The target is 7,8-dihydroneopterin aldolase from Apibacter.

Target sequence: MEKIKLKNIRIYANHGCMAEEAKIGSFYLINLTVWMDLKMAGLSDNLTDTVNYGDLTNIIKAQMHKRSNLLENIAHRILFEINLQFPTINKAKISVEKINPPVNADLDTVKVTFKKKFN

Starting nanobody, numbered sequentially along the chain: QVQLQESGGGLVQAGGSLRLSCAASGSIFNLYGMGWYRQAPGKQRELVAAILISGDELYANSVKGRFTISRDNAANTVYLQMNSLKPEDTAVYYCNVAALRATGEYYDYWGQGTQVTVSS

All structures and binding outcomes described here come from computation, and none has been measured.

## Mutant A50I/L58I

Ala50 and Leu58, in the binder's CDR2, both rest on Phe80 of a target helix. Replacing both with isoleucine is predicted to destabilize the complex severely. No reliable binding pose emerges. Isoleucine branches close to the backbone and may crowd Phe80, though either replacement could be responsible.

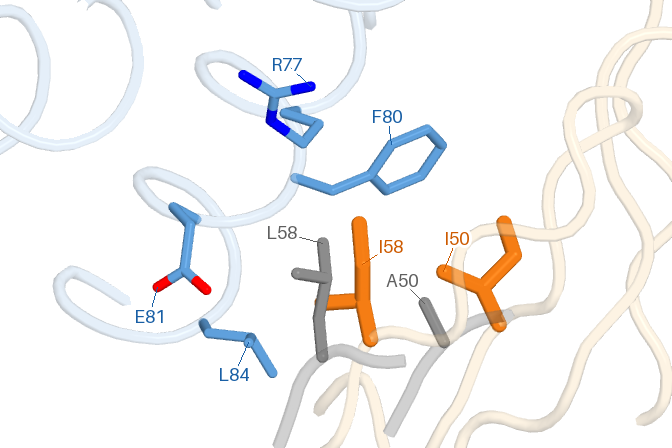
A50I/L58I near target Arg77, Phe80, Glu81 and Leu84, with old side chains in gray, new ones in orange and target residues in blue. In every panel, a dashed line is a polar contact in that particular model; the description keeps to bonds found in a majority of the models.

## Mutant D56F/L58K

In CDR2, Asp56 only grazes target Asn73 and Arg77, while Leu58 lies against Phe80. This mutant's predicted affinity sinks far below that of the working design, still the starting sequence. Its placement is uncertain, but removing an acid and adding a base plausibly suits the neighborhood of Arg77 poorly.

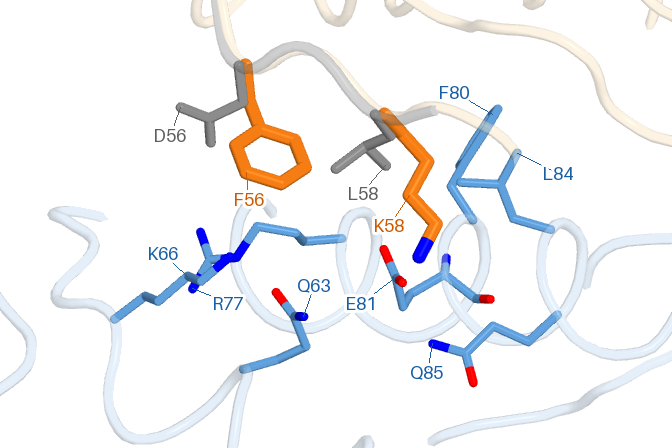
D56F/L58K laid onto the earlier design's pose, near target Lys66, Arg77, Phe80 and Glu81.

## Mutant A50P

Here Ala50, which touches target Phe80, becomes proline. The target is expected to be bound about as well as by the working design, which is retained. Pro50 reaches Leu84 as well as Phe80, and binder Asp56 gains a salt bridge to Lys66. These gains may be offset by the loss of binder Tyr37's hydrogen bond to Asn83 and binder Asp108's salt bridge to Lys116.

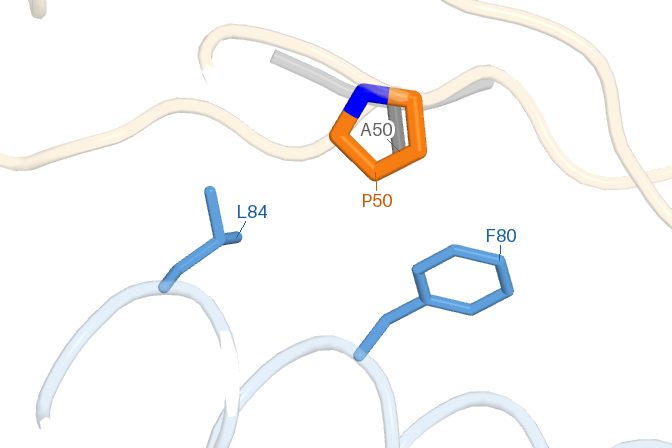
A50P beside target Phe80 and Leu84.

## Mutant Y32L/G104R

Tyr32 in CDR1 leans on target His76, and Gly104 in CDR3 makes a backbone hydrogen bond with Lys115 on a target strand. Our calculations indicate that the two replacements strongly disfavor complex formation. They yield no trustworthy pose. Arginine may sit badly against a lysine-rich strand, but its effect cannot be separated from that of Leu32.

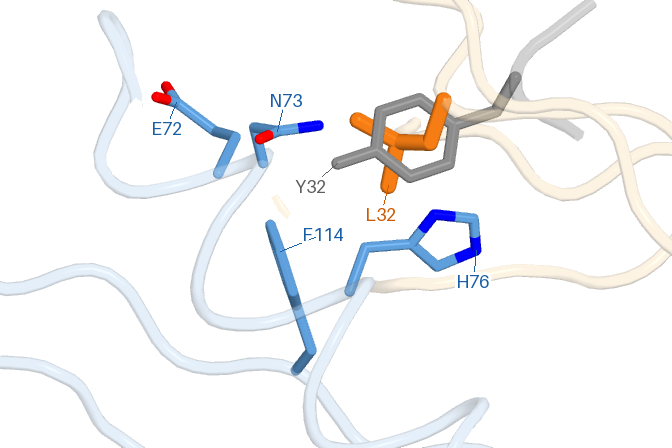
The Y32L replacement near target Glu72, Asn73, His76 and Phe114.

## Mutant G104E/Y106N

Gly104 and Tyr106 both pair with the backbone of target Lys115. Tyr106 also hydrogen-bonds to His76 and packs against His76, Leu79, Phe114 and Lys116. Predicted binding under G104E/Y106N is greatly impaired, and no dependable pose is found. Small, polar asparagine probably cannot fill the space between helix and strand, and losing glycine may disturb the backbone pairing.

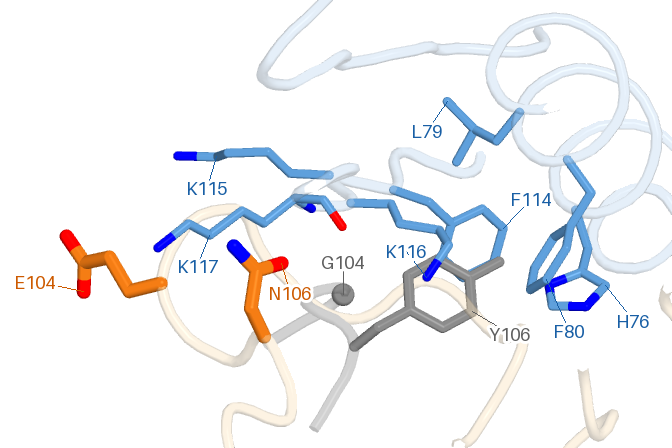
G104E/Y106N laid onto the earlier design's pose, near target His76, Leu79, Phe114 and Lys115.

## Mutant L100I/D108N

In CDR3, Leu100 contacts target Phe114 and Asp108 forms a salt bridge with Lys116. The modelled outcome is a much less stable complex. Both replacements are conservative, yet the binder has no well-defined placement. Altered branching beside Phe114 or the missing charge could contribute, but the contacts do not explain so large a decline.

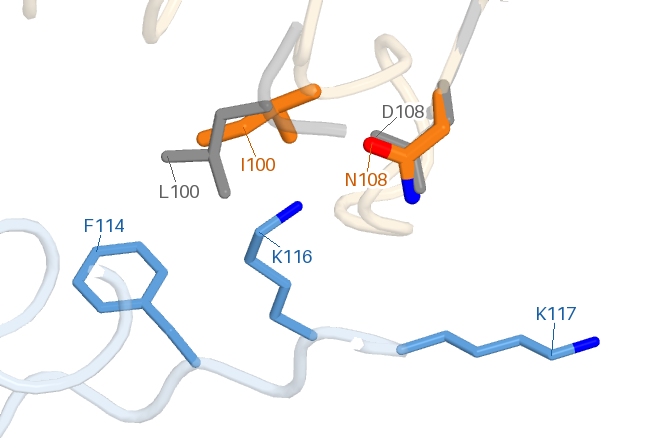
L100I/D108N laid onto the earlier design's pose, near target Phe114, Lys116 and Lys117.

## Mutant L58M/Y106F

Leu58 touches target Phe80, while Tyr106 lies between helix and strand with a hydrogen bond to His76. The mutant's predicted affinity rises above that of the working design, and both replacements are carried forward.

Met58 extends across Arg77, Phe80 and Glu81. Phe106 gives up the bond to His76 but keeps tyrosine's packing and its backbone bond to Lys115. The salt bridges from binder Glu105 to Lys115 and Asp108 to Lys116 disappear. Broader packing by flexible methionine may outweigh these polar losses, although neither replacement is tested alone.

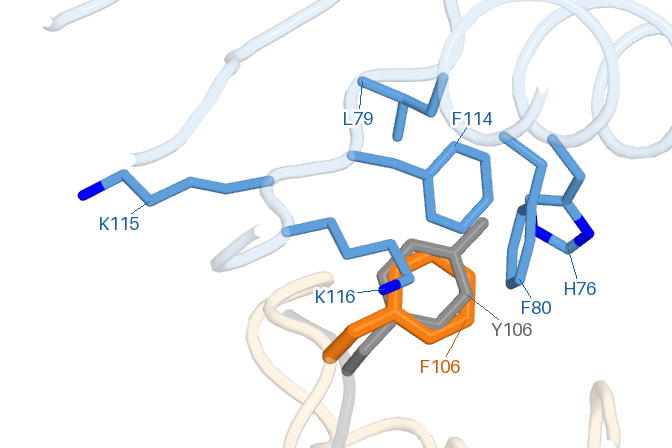
The Y106F replacement among target His76, Leu79, Phe80, Phe114, Lys115 and Lys116.

## Mutant G104F/F106L

Gly104 and Phe106 both bond to the backbone of target Lys115, and Phe106 packs on His76, Leu79, Phe114 and Lys116. Following these replacements, the target is expected to be bound less well than by the working design.

Phe104 finds no stable partner, Leu106 retains only Phe114, and both backbone bonds vanish, along with binder Glu105's packing on Lys115. New contacts elsewhere, including binder Tyr32 with Glu72 and Arg45 with Asn119, suggest that the binder shifts as CDR3 loosens from the strand.

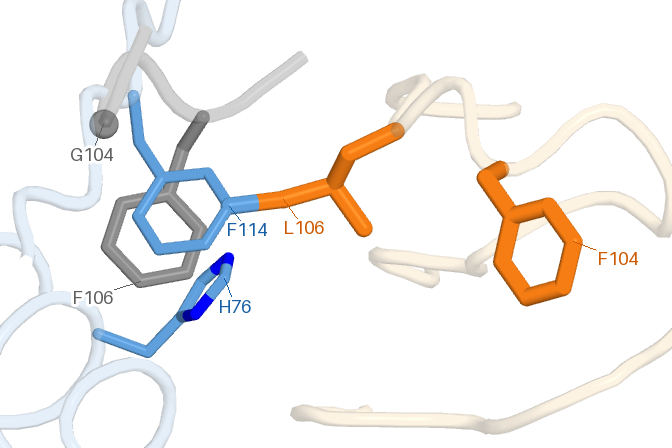
G104F/F106L near target His76 and Phe114, with the old binder laid onto the new pose.

## Mutant G33A

Gly33, in CDR1, has no persistent contact with the target. Our calculations indicate that alanine here disfavors complex formation. The added methyl group reaches Phe80, but binder Gly104 and Glu105 lose their hold on Lys115, and Phe106 leaves Leu79. With these particular neighbors, the extra bulk may nudge CDR3 out of position.

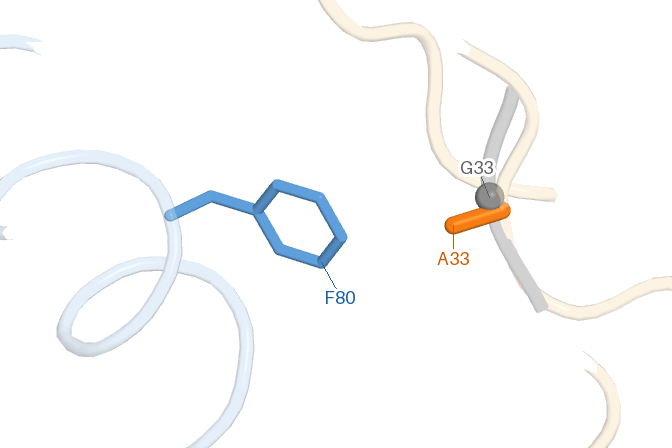
G33A beside target Phe80.

## Mutant Y32V

Valine replaces Tyr32, the CDR1 residue resting on target His76. Predicted binding is greatly improved, and this mutant becomes the working design. Val32 still contacts His76, and binder Phe106 now also reaches Phe80. The compact side chain may let the binder settle closer to the helix, though the contact changes are modest for so large a gain.

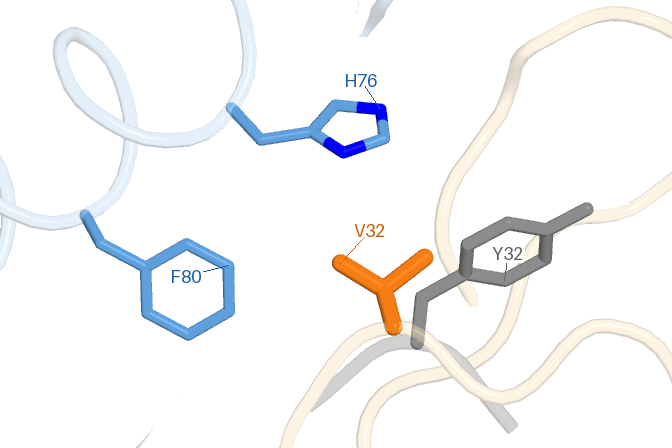
Y32V near target His76 and Phe80.

## Mutant G33A/A50P

Two earlier replacements return together, at Gly33, which lacks a steady partner, and Ala50, which touches target Phe80. The pair is predicted to stabilize the complex, and both are carried forward.

Ala33 meets Phe80 and Pro50 covers Phe80 and Leu84, this time with no contacts lost elsewhere. Neither helped alone in earlier backgrounds. The smaller Val32 may leave room for Ala33, or the two replacements may cooperate around Phe80; this comparison cannot distinguish the explanations.

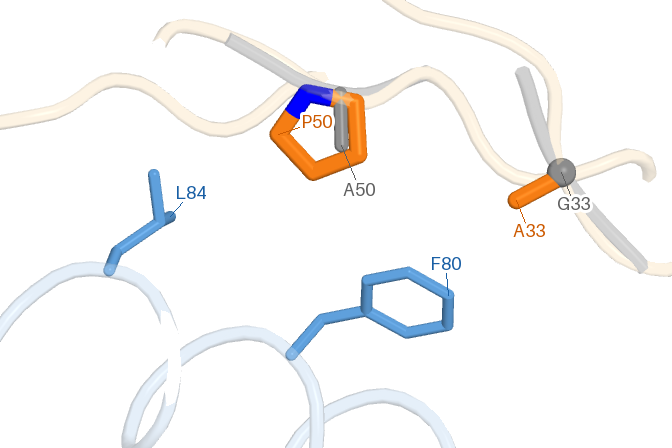
G33A/A50P against target Phe80 and Leu84.

## Mutant D56R/Y59F

Asp56 now forms a salt bridge with target Lys66, hydrogen-bonds to Asn73 and packs on Arg77. Tyr59, also in CDR2, just brushes Leu84. The mutant's computed affinity falls far below that of the working design, with no credible pose. Charge reversal between Lys66 and Arg77 is the likelier cause, consistent with the earlier mutant lacking Asp56, although Phe59 may contribute.

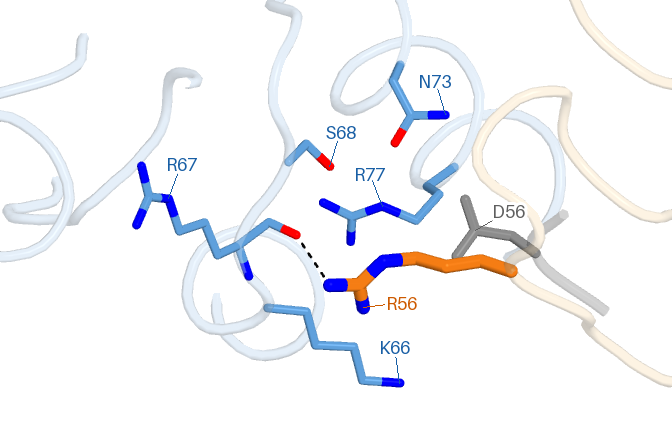
The D56R replacement near target Lys66, Arg67, Asn73 and Arg77.

## Mutant Y59V/G104L

Tyr59 lies at the margin of target Leu84, and Gly104 bonds to the backbone of Lys115. After both replacements, the target is expected to be bound more weakly than by the working design.

Val59 remains peripheral. Leu104 loses the backbone bond and only skims Phe114, binder Phe106 lets go of Lys115 and Leu79, and framework Tyr37 no longer packs on Asn119. Glycine may permit a backbone shape or close approach that larger residues hinder, which would fit every mutant at position 104, though each carries a second replacement.

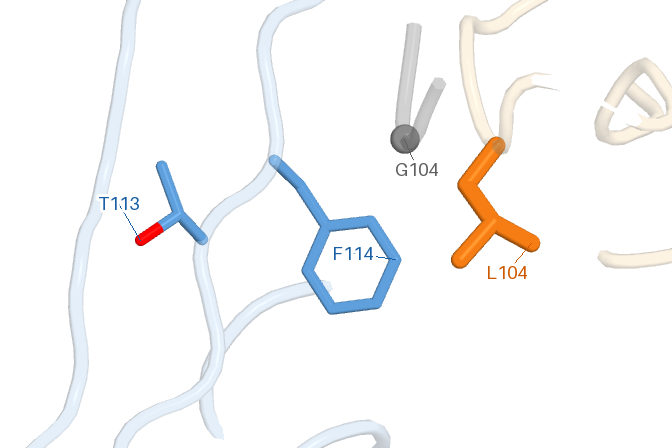
The G104L replacement near target Thr113 and Phe114.

## Mutant V32I/A98G

Val32 rests on target His76, while Ala98 in CDR3 lightly touches Phe80. Our calculations indicate that this pair disfavors complex formation.

Ile32 keeps the His76 contact, but Gly98 has no lasting partner. Binder Asp56 gains a salt bridge to Arg77, while Phe106 loses Leu79 and framework Gln44 loses its hydrogen bond to the Pro87 backbone. Added bulk at position 32 or a more flexible base to CDR3 could each disturb the fit.

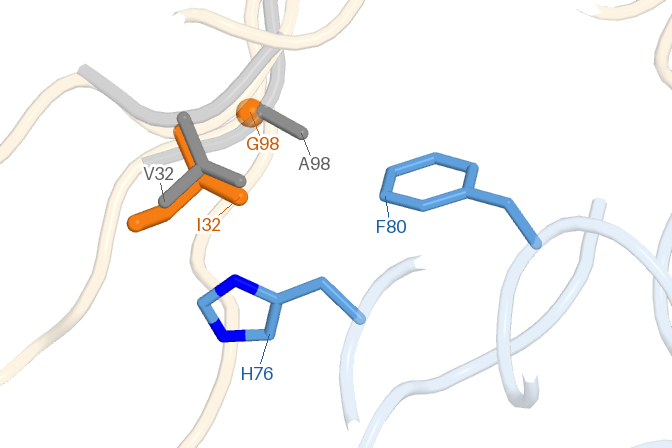
V32I/A98G near target His76 and Phe80.

## Mutant A33S/M58R

Ala33 touches target Phe80, and Met58 spans Arg77, Phe80, Glu81 and Leu84. Modelled binding under A33S/M58R is impaired.

Ser33 stays on Phe80, which binder Val32 also reaches. Arg58 forms a salt bridge with Glu81 and keeps Leu84, but abandons Arg77 and Phe80. Hydrogen bonds from binder Ser54 and Asp56 to Asn73 are lost, as is that from Gln44 to Pro87. An exposed ion pair probably repays little of the lost packing, and serine's hydroxyl may also suit Phe80 poorly.

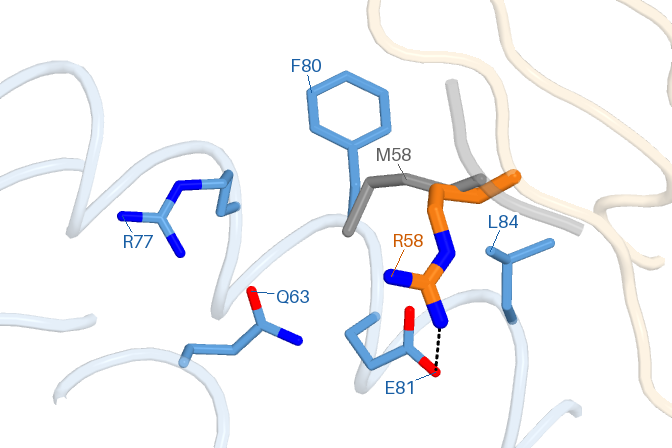
The M58R replacement near target Arg77, Phe80, Glu81 and Leu84.

## Mutant A33M/P50I

Ala33 and Pro50 both contact target Phe80, with Pro50 also on Leu84. Enlarging both is predicted to destabilize the complex drastically, leaving no convincing pose. Overcrowding around Phe80 is a reasonable inference, since the earlier mutant containing Ile50 fares similarly, but neither replacement is isolated.

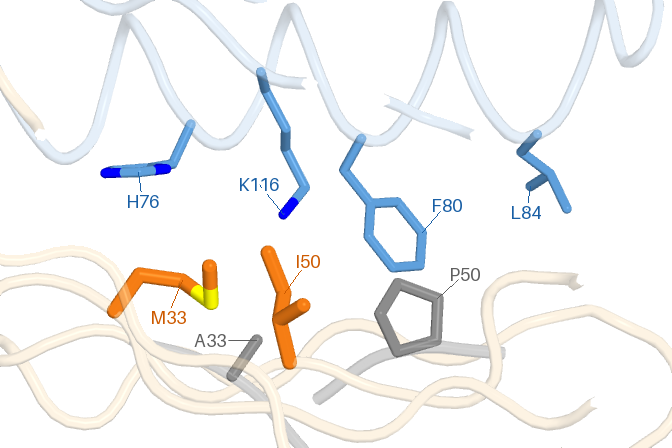
A33M/P50I near target His76, Phe80, Leu84 and Lys116.

## Mutant L100F

Phenylalanine replaces Leu100, which packs against target Phe114. The mutant's predicted affinity drops below that of the working design. Phe100 keeps that contact, while binder Val32 gains Phe80 and Asp56 gains a salt bridge to Arg77. The contacts therefore do not account for the decline, though the rigid ring may fit less comfortably than leucine.

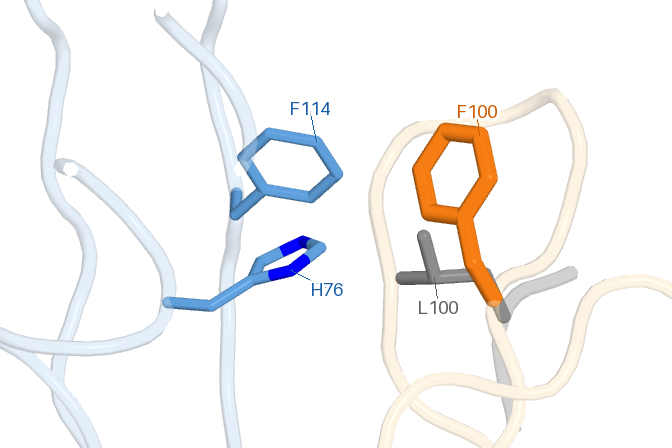
L100F near target His76 and Phe114.

## Mutant F106L

Phe106 packs on target His76, Leu79, Phe80 and Lys116 and bonds to the Lys115 backbone. Following F106L, the target is expected to be bound about as well as by the working design, which stays unchanged.

Leu106 trades His76 and Leu79 for Phe114 while keeping Phe80, Lys116 and the backbone bond, and binder Asp56 adds a salt bridge to Arg77. An aromatic ring thus seems dispensable here. This points toward Phe104 in the decline of G104F/F106L, although the backgrounds differ.

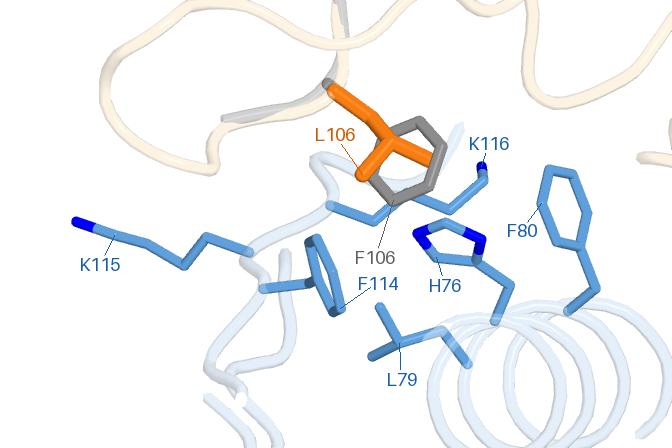
F106L among target His76, Leu79, Phe80, Phe114, Lys115 and Lys116.

## What the predictions favor

The best design overall carries Y32V/G33A/A50P/L58M/Y106F. It has a confidently modelled interface and is predicted to bind far better than the starting nanobody.

Final sequence: QVQLQESGGGLVQAGGSLRLSCAASGSIFNLVAMGWYRQAPGKQRELVAPILISGDEMYANSVKGRFTISRDNAANTVYLQMNSLKPEDTAVYYCNVAALRATGEFYDYWGQGTQVTVSS

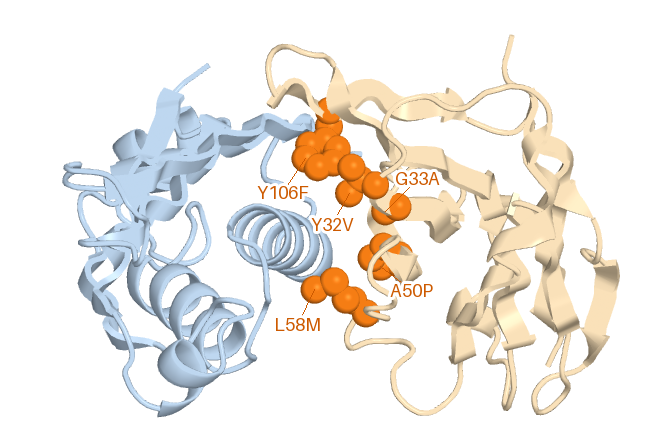
The whole final complex, with the target in pale blue, the binder in pale orange and side chains that differ from the start as orange spheres.

The predictions favor close, nonpolar packing on the target helix around Phe80. On the binder, this means compact valine at position 32 against His76, small alanine and proline at 33 and 50 when combined with that valine, and flexible methionine at 58. Binder Leu47 and Leu52 complete this surface. At its edge, an acid at 56 suits target Lys66 and Arg77 and joins binder Ser54 in bonding to Asn73. Framework residues 37, 44, 45 and 47 add hydrogen bonds among target Asn83, Pro87, Lys116 and Asn119.

Along the target strand, the predictions favor backbone pairing with Lys115, with glycine at binder position 104, phenylalanine or leucine at 106, and leucine at 100 against Phe114. They weigh against larger residues at 32, crowding at 33 and 50, positive charge at 56 or 58, and any of the side chains tried at 104, although much of this evidence comes from paired replacements. An additional salt bridge is by itself a poor guide, since several mutants gain one without any rise in predicted affinity.